The target is the toxin RelE, from a termite gut metagenome.

Target sequence: MKYVFGKQFNKDIEKLSKQYLASLLQIVSEVEEAKSIEDIPCKKLVGATKRAYRIRMGDYRITFILFVFDEKTIGFQRILIRGEAYNKEYMRQLLLQEKQSKKDN

Starting antibody Fv, with the heavy chain (HC) and light chain (LC) each numbered sequentially: VH: QLQLQESGPGLVKPSETLTLTCTVSGGSIGDVLVFWVWIRQPPGKGLEWIGHILNRAHTDYNPSLKSRVTVSVDTSKNQFSLKLNSVAATDTALYYCARAGGSLSAFDGDIWGQGTLVTVSS VL: QSALTQPASVSGSPGQSITISCTGTSSDVAFRYYVSWYQQHPGKAPELMIYKDSRRPSGVSDRFSGSKSGNTASLTISGLQAEDEADYYCSSYSIDLDWVFGGGTKLTVL

Structure prediction before any mutation:
Amino acid sequence: MKYVFGKQFNKDIEKLSKQYLASLLQIVSEVEEAKSIEDIPCKKLVGATKRAYRIRMGDYRITFILFVFDEKTIGFQRILIRGEAYNKEYMRQLLLQEKQSKKDN
Amino acid sequence: QLQLQESGPGLVKPSETLTLTCTVSGGSIGDVLVFWVWIRQPPGKGLEWIGHILNRAHTDYNPSLKSRVTVSVDTSKNQFSLKLNSVAATDTALYYCARAGGSLSAFDGDIWGQGTLVTVSS
Amino acid sequence: QSALTQPASVSGSPGQSITISCTGTSSDVAFRYYVSWYQQHPGKAPELMIYKDSRRPSGVSDRFSGSKSGNTASLTISGLQAEDEADYYCSSYSIDLDWVFGGGTKLTVL
Repeated sequence: MKYVFGKQFNKDIEKLSKQYLASLLQIVSEVEEAKSIEDIPCKKLVGATKRAYRIRMGDYRITFILFVFDEKTIGFQRILIRGEAYNKEYMRQLLLQEKQSKKDN
Repeated sequence: QLQLQESGPGLVKPSETLTLTCTVSGGSIGDVLVFWVWIRQPPGKGLEWIGHILNRAHTDYNPSLKSRVTVSVDTSKNQFSLKLNSVAATDTALYYCARAGGSLSAFDGDIWGQGTLVTVSS
Repeated sequence: QSALTQPASVSGSPGQSITISCTGTSSDVAFRYYVSWYQQHPGKAPELMIYKDSRRPSGVSDRFSGSKSGNTASLTISGLQAEDEADYYCSSYSIDLDWVFGGGTKLTVL
């Protein structure tokens, strides 16, 4: 699948330990080799957004949005501690990002 | 096209510090999840990884060199650099810089500079 | 001592196929990551021949193929030619993201 990195995702990478950086590199390689969302070990984020997902990476959650226009491109959003990925304010931010992906359609 | 070019002294005296610079053109040093790498090859010998930097933050060095080596990035000049302290004759080698993405990411494979010979001699 | 083991030399006749092996010697280099292969002619910089275990960069002949099974990677050169005479290096990353090279294999074309 195709992917892009959000600006905050790049900053989140800089804070990772070496061990988590290695895990992230493996996850990104697997996303690249995936043919569809079903090939990625991810779950929908429970909340208002239909196209927000997370990938488990130890104590972290990698969040992404599946773009509406082709369903083959994902936008990596954040690397958050497990509890922060389900925060009400963050879920509101993901809804805004999902609306932007529909406009790009 | 992305190109890498090594620059620095060809001759360094023993016990001094070797500094080499790699200039990146046709691309950005700020690319995400890309390794900016230094490798060397002593005459008649194999390839030796010196160290690298990822995302301007994550450095790793060959354990045999770790006490003497620093890799750094200058984003404003689109460059990354190698500093090797306290050089000896055994540090005489061809020094290469590289962008290493292919081993961990799908894009483009590796891109190497042409190499620069550094001789350590009194 | 390299954590990736290659034979010191291999040889073959023109038109034959040869295989160069690369084996990780510890759990730290048990090919958790992709393997790359480099060709180096005397006096020249290494050239990437294979990346992501089996992919060829643009401009590399399809006579070159790579594979990986378990803890061993292989470079196969079919239709061997005199110009294939060179040193060949495998590479990968350790679990700690150290870039690791094999010791190199000298290929002789008889």

Every structure and every judgment about binding here comes from computation, with no experiment behind it.

## Mutant 1

HC R56V, H58T and S105K together are expected to hurt binding badly. In the parent, here the starting design, HC R56 forms a salt bridge with target E14, HC H58 hydrogen-bonds to the target I13 backbone and rests on L21, and HC S105 grazes target E32. Short, branched replacements probably cannot preserve the first two residues' contacts, but the mutant has no reliable modelled pose in which to check.

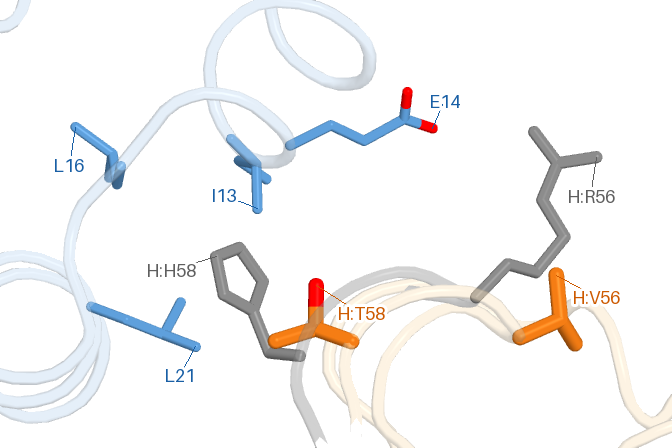
HC H58T and R56V near target I13, E14, L16 and L21, with old side chains gray, new ones orange and target residues blue. In every panel, a dashed line is a polar contact in that particular model; only those that persist from model to model count as bonds in the text.

## Mutant 2

Combining HC L33I and F107I with LC I95L is expected to hurt. HC L33 nestles among hydrophobic target residues F5, I13, L25 and V28, whereas HC F107 only brushes the target and LC I95 makes no stable contact. Isoleucine branches nearer the backbone than leucine and may fit that patch poorly, though the mutant's placement is too uncertain to confirm it.

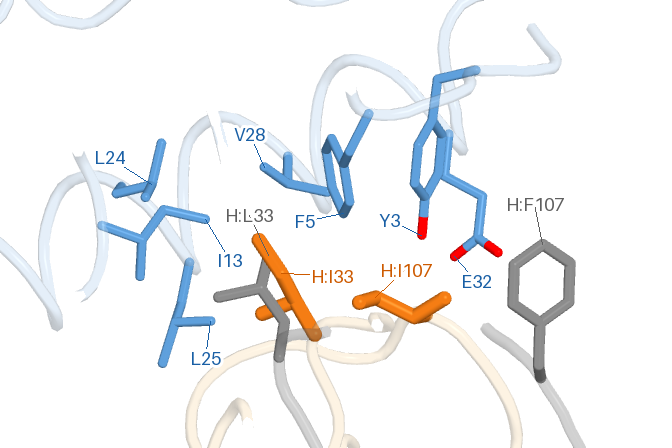
HC L33I and F107I with target Y3, F5, I13, L25, V28 and E32.

## Mutant 3

HC V32T with LC Y93L, I95R and D98Y is expected to help. HC V32 lies against target F5 and N10; threonine, similar in shape but polar, touches them more lightly. LC positions 93 and 95 have no lasting contact before or after, and LC 98 still just grazes target K18. HC H58 gains packing against target E14, but the contacts do not clearly explain the benefit. All four mutations enter the new parent.

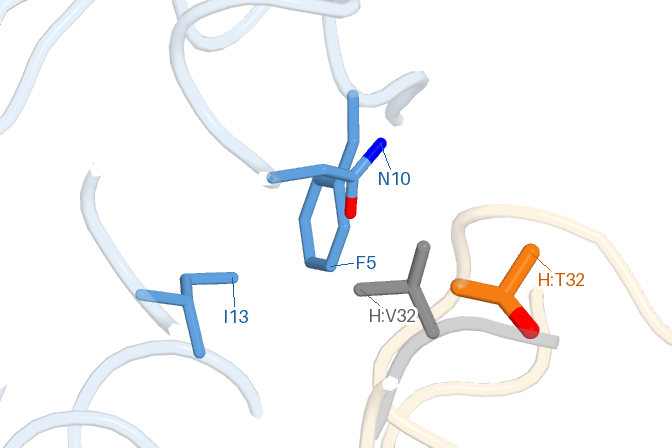
HC V32T beside target F5, N10 and I13.

## Mutant 4

Little change is expected from HC T32N and L104Y with LC Y33D and Y34N. HC 104 loses a backbone hydrogen bond to target Y3, LC 34 loses its bond to target S29, and faint contacts at HC 32 and LC 33 disappear. LC R32 meanwhile settles against target Q26. Either that compensates or the lost contacts contribute little. The parent is kept.

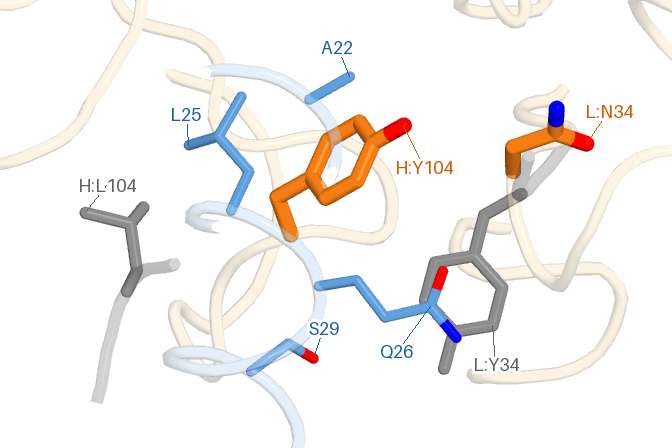
HC L104Y and LC Y34N with target A22, L25, Q26 and S29, the parent overlaid on the new pose.

## Mutant 5

The pair HC D31E and LC Y33F is expected to help. Neither acid at HC 31 holds a target contact. LC Y33 only skims target A22, whereas phenylalanine packs against target Q26. Removing the hydroxyl plausibly lets the ring lie closer along the helix, although the two mutations are not tested separately. Both are carried forward.

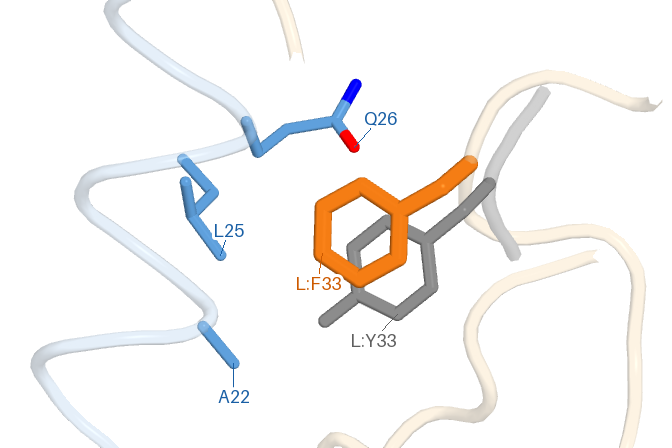
LC Y33F beside target A22, L25 and Q26.

## Mutant 6

HC F35M and N55L are expected to hurt severely. In the parent, HC F35 leans on target L25, while HC N55 hydrogen-bonds to target N10 and packs against I13. Leucine is about the size of asparagine but cannot make that bond, and methionine replaces a rigid ring with a flexible chain. Either could matter, and no dependable pose emerges to distinguish them.

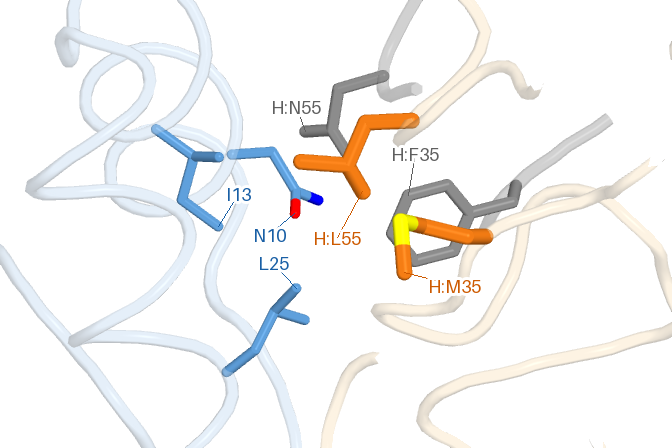
HC N55L and F35M with target N10, I13 and L25.

## Mutant 7

Pairing HC N55G with LC R55I is expected to hurt. Glycine gives up the contacts with target N10 and I13, and isoleucine removes a salt bridge to target E33. HC T32, which in the current parent packs against target F5 and hydrogen-bonds to N10, loses both interactions too. New packing between HC L54 and target L25 apparently cannot make up for this.

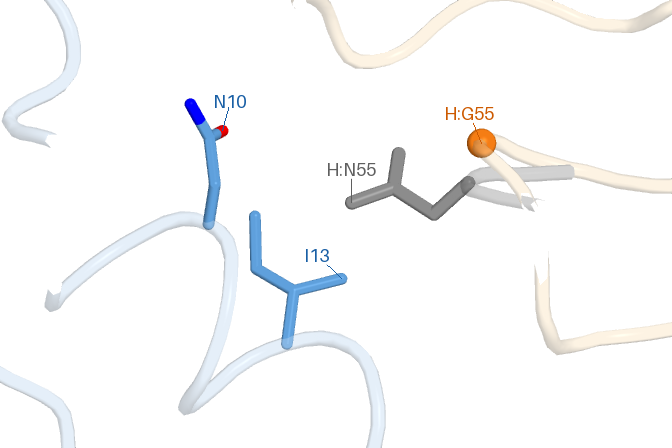
HC N55G beside target N10 and I13.

## Mutant 8

HC H58K and S103H, together with LC Y34T and L97Y, are expected to hurt a great deal. HC K58 bonds to the backbone of target L16 instead of I13, HC 103 loses its backbone bond to target Y3, and LC 34 loses bonds to target S29 and E33. LC Y97 contacts target Q19 in place of L21. The unmutated HC N55 and R56 also let go of target N10, I13 and E14, suggesting that their whole loop, CDR-H2, is disturbed.

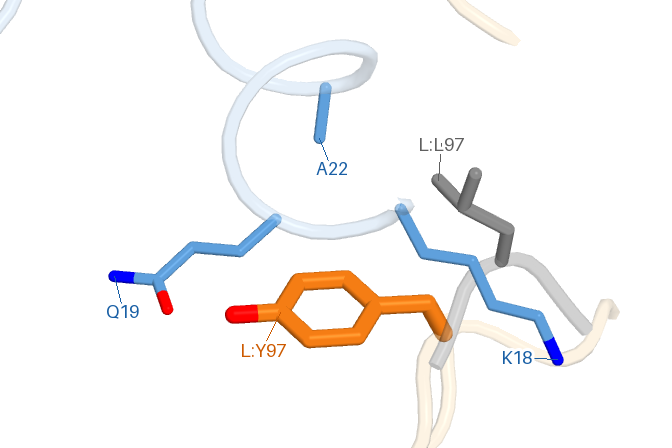
LC L97Y with target K18, Q19 and A22, the parent overlaid on the new pose.

## Mutant 9

With HC L104T and LC R32D, binding is expected to stay about the same. HC L104 only brushes target Y3 and E32, so threonine has little to lose. LC D32 exchanges glancing contacts with target S23 and Q26 for a backbone hydrogen bond to Q26. Both positions seem tolerant, and neither mutation is kept.

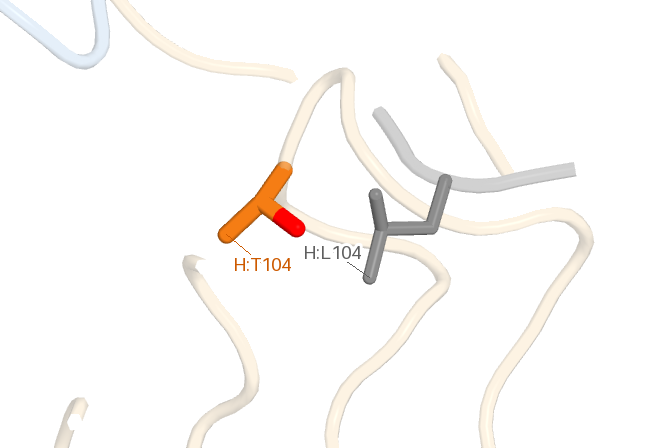
HC L104T, the parent overlaid on the new pose, with no target residue near enough to draw.

## Mutant 10

The combination of HC T32A with LC Y34K and L97W is expected to hurt. Some changes look attractive: LC W97 extends its packing to target L25, and LC K34 forms a salt bridge with target E33, replacing tyrosine's two hydrogen bonds. However, target N10 loses its bonds to both HC 32 and HC N55, while HC F35 and A57 come away from target L25 and E14, respectively. The bulky tryptophan may gain its contact at the heavy chain's expense.

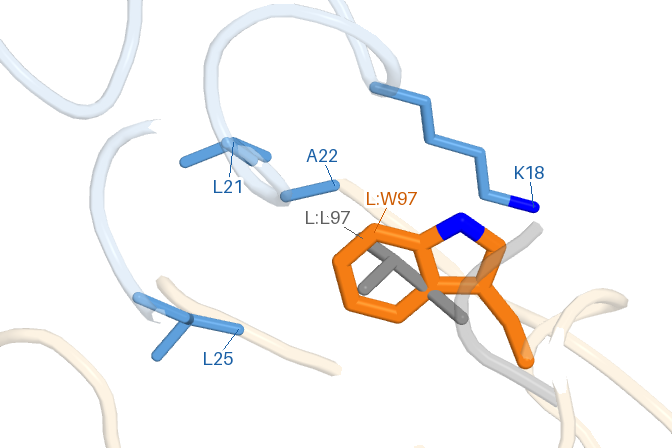
LC L97W among target K18, L21, A22 and L25.

## Mutant 11

LC K52Y and R55Q are expected to hurt. The parent's lysine and arginine form salt bridges with target E32 and E33, respectively. Tyrosine still packs against and hydrogen-bonds to target E32, but glutamine finds no stable partner. This acidic end of the helix seems to prefer positive charge to neutral polar groups.

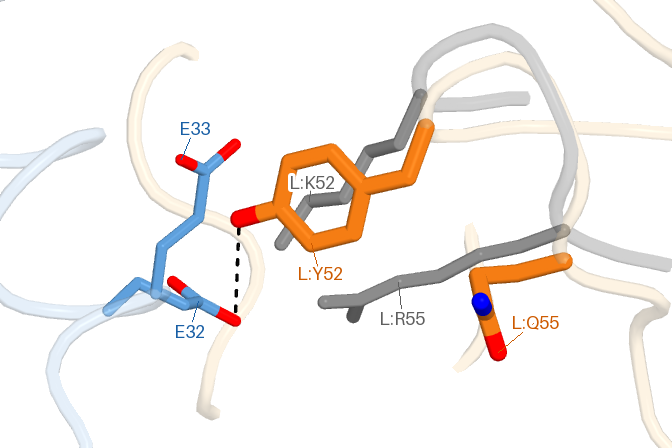
LC K52Y and R55Q with target E32 and E33.

## Mutant 12

HC R56G plus S103Y is expected neither to help nor to hurt appreciably. Glycine forfeits the salt bridge to target E14. HC Y103 trades a backbone bond to target Y3 for packing against target L25, and HC S105 gains a backbone bond to target E32. The salt bridge therefore looks dispensable, at least when other contacts appear. The parent stays.

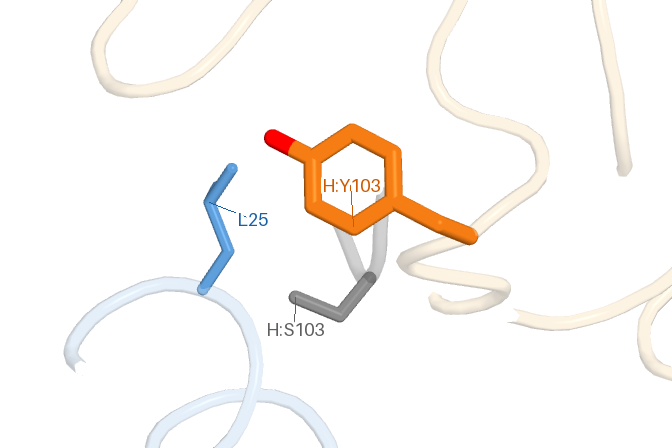
HC S103Y beside target L25, the parent overlaid on the new pose.

## Mutant 13

Two tryptophans, HC N55W and L104W, are expected to hurt. HC W55 rests on target N10 without asparagine's hydrogen bond or its packing against target I13. Neighbouring HC R56 and A57 both lose target E14, as though the large ring pushes the loop away. A new backbone bond from HC W104 to target E32 appears insufficient to offset this.

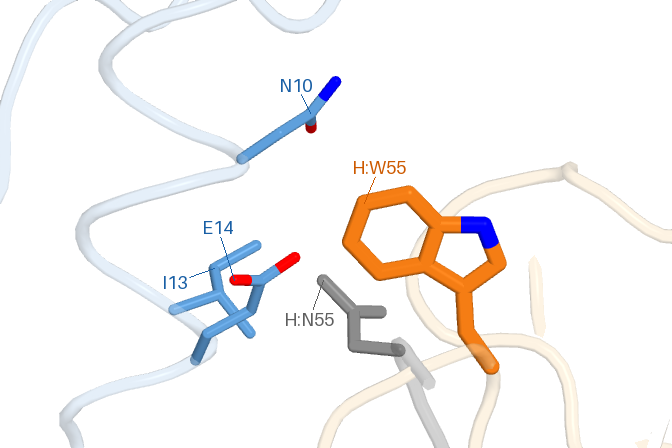
HC N55W with target N10, I13 and E14.

## Mutant 14

Together, HC A57V, HC G109F and LC D53V are expected to help. HC V57 packs against target E14 as alanine does, and the other two positions hold no target contact in either form. The gains lie elsewhere: HC F107 now packs against target L25 and S29, and LC R55 forms a salt bridge with target E32. The mutations may act indirectly by repositioning loops, though none can be singled out. This mutant becomes the parent.

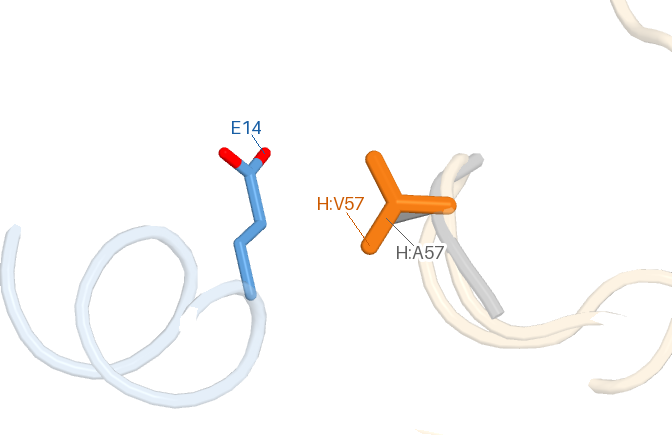
HC A57V beside target E14.

## Mutant 15

HC N55Y, V57E and H58Q are expected to hurt greatly. HC Y55 packs against target I13 and bonds to E14 but abandons both hydrogen bonds to target N10. HC Q58 loses the bond to the target I13 backbone and only grazes K18 and L21. HC E57 no longer contacts target E14, plausibly because like charges repel. HC T32's packing against target N10 and LC R55's salt bridge go as well.

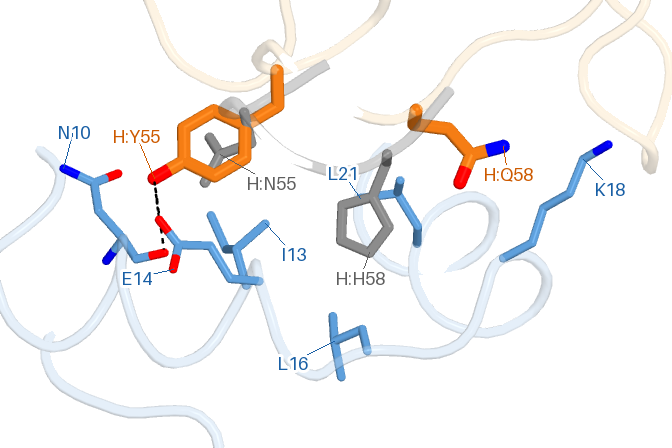
HC N55Y and H58Q with target N10, I13, E14, K18 and L21.

## Mutant 16

Making HC H58V alongside LC R32V, Y34H and R55Y is expected to hurt. HC V58 still reaches target L21, but its side chain cannot bond to the I13 backbone. LC H34 loses tyrosine's hydrogen bonds, and target E32 loses its salt bridges to both LC 55 and LC K52. These losses seem to outweigh new contacts from LC V32 to target Q26, HC S103 to target E32, and HC L104 to target Y3 and F5.

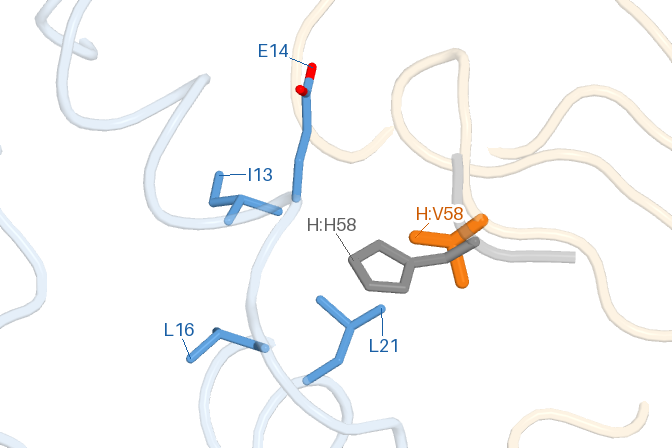
HC H58V near target I13, E14, L16 and L21.

## Mutant 17

HC H58M and S105I with LC R32N and R55H are expected to hurt. Like valine, HC M58 keeps target L21 but loses the I13 backbone bond, and HC N55 sheds contacts too. HC I105 swaps a hydrogen bond to target Y3 for packing against V28. LC 32 still only skims target Q26, while the shorter, mostly neutral LC H55 drops the salt bridge to target E32. Added hydrophobic contact again seems a poor substitute for well-placed polar interactions.

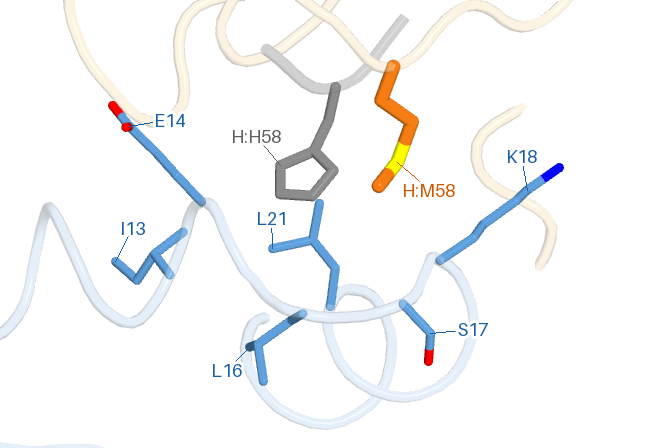
HC H58M near target I13, E14, L16, K18 and L21.

## The resulting design

Mutant 14 is the best design overall and is predicted to bind far better than the start. It carries HC D31E, V32T, A57V and G109F, and LC Y33F, D53V, Y93L, I95R and D98Y.

Final sequence: VH: QLQLQESGPGLVKPSETLTLTCTVSGGSIGETLVFWVWIRQPPGKGLEWIGHILNRVHTDYNPSLKSRVTVSVDTSKNQFSLKLNSVAATDTALYYCARAGGSLSAFDFDIWGQGTLVTVSS VL: QSALTQPASVSGSPGQSITISCTGTSSDVAFRFYVSWYQQHPGKAPELMIYKVSRRPSGVSDRFSGSKSGNTASLTISGLQAEDEADYYCSSLSRDLYWVFGGGTKLTVL

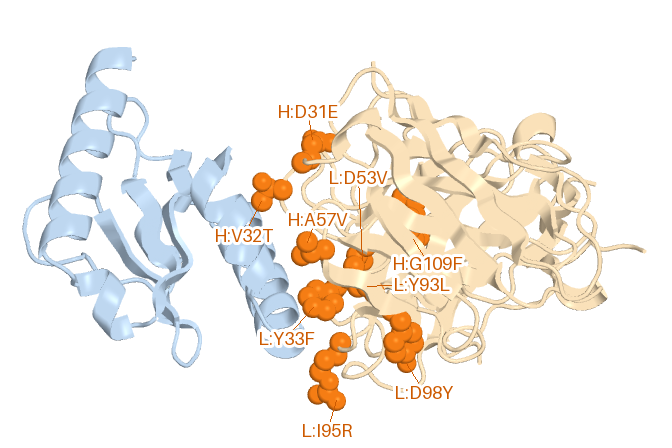
The whole final complex, with the target pale blue, the binder pale orange and side chains that differ from the start as orange spheres.

## What RelE wants from a binder

Every mutant changes several residues, so preferences at single positions are inferences. The predictions favor a hydrophobic centre, with HC L33 against target F5, I13, L24, L25 and V28, HC L54 on target L21, and HC F107, LC F33 and LC L97 around target L25.

Beside that centre, they favor precise hydrogen bonds: small polar HC T32 and N55 for target N10, and HC H58 for the target I13 backbone. They also favor complementary charge, with LC K52 and R55 facing target E32 and E33. LC Y34 bonds to target S29 and E33, although one mutant replaces it at no net cost, and HC D60, never varied, pairs with target K18. HC 56, HC 104 and LC 32 appear more forgiving.

The predictions argue most consistently against replacing HC N55, HC H58 or LC R55, since every mutant that does so is expected to hurt. More tentatively, they disfavor large aromatics at LC 97, an acid at HC 57 facing target E14, and extra packing that costs the hydrogen bonds to target N10 and I13.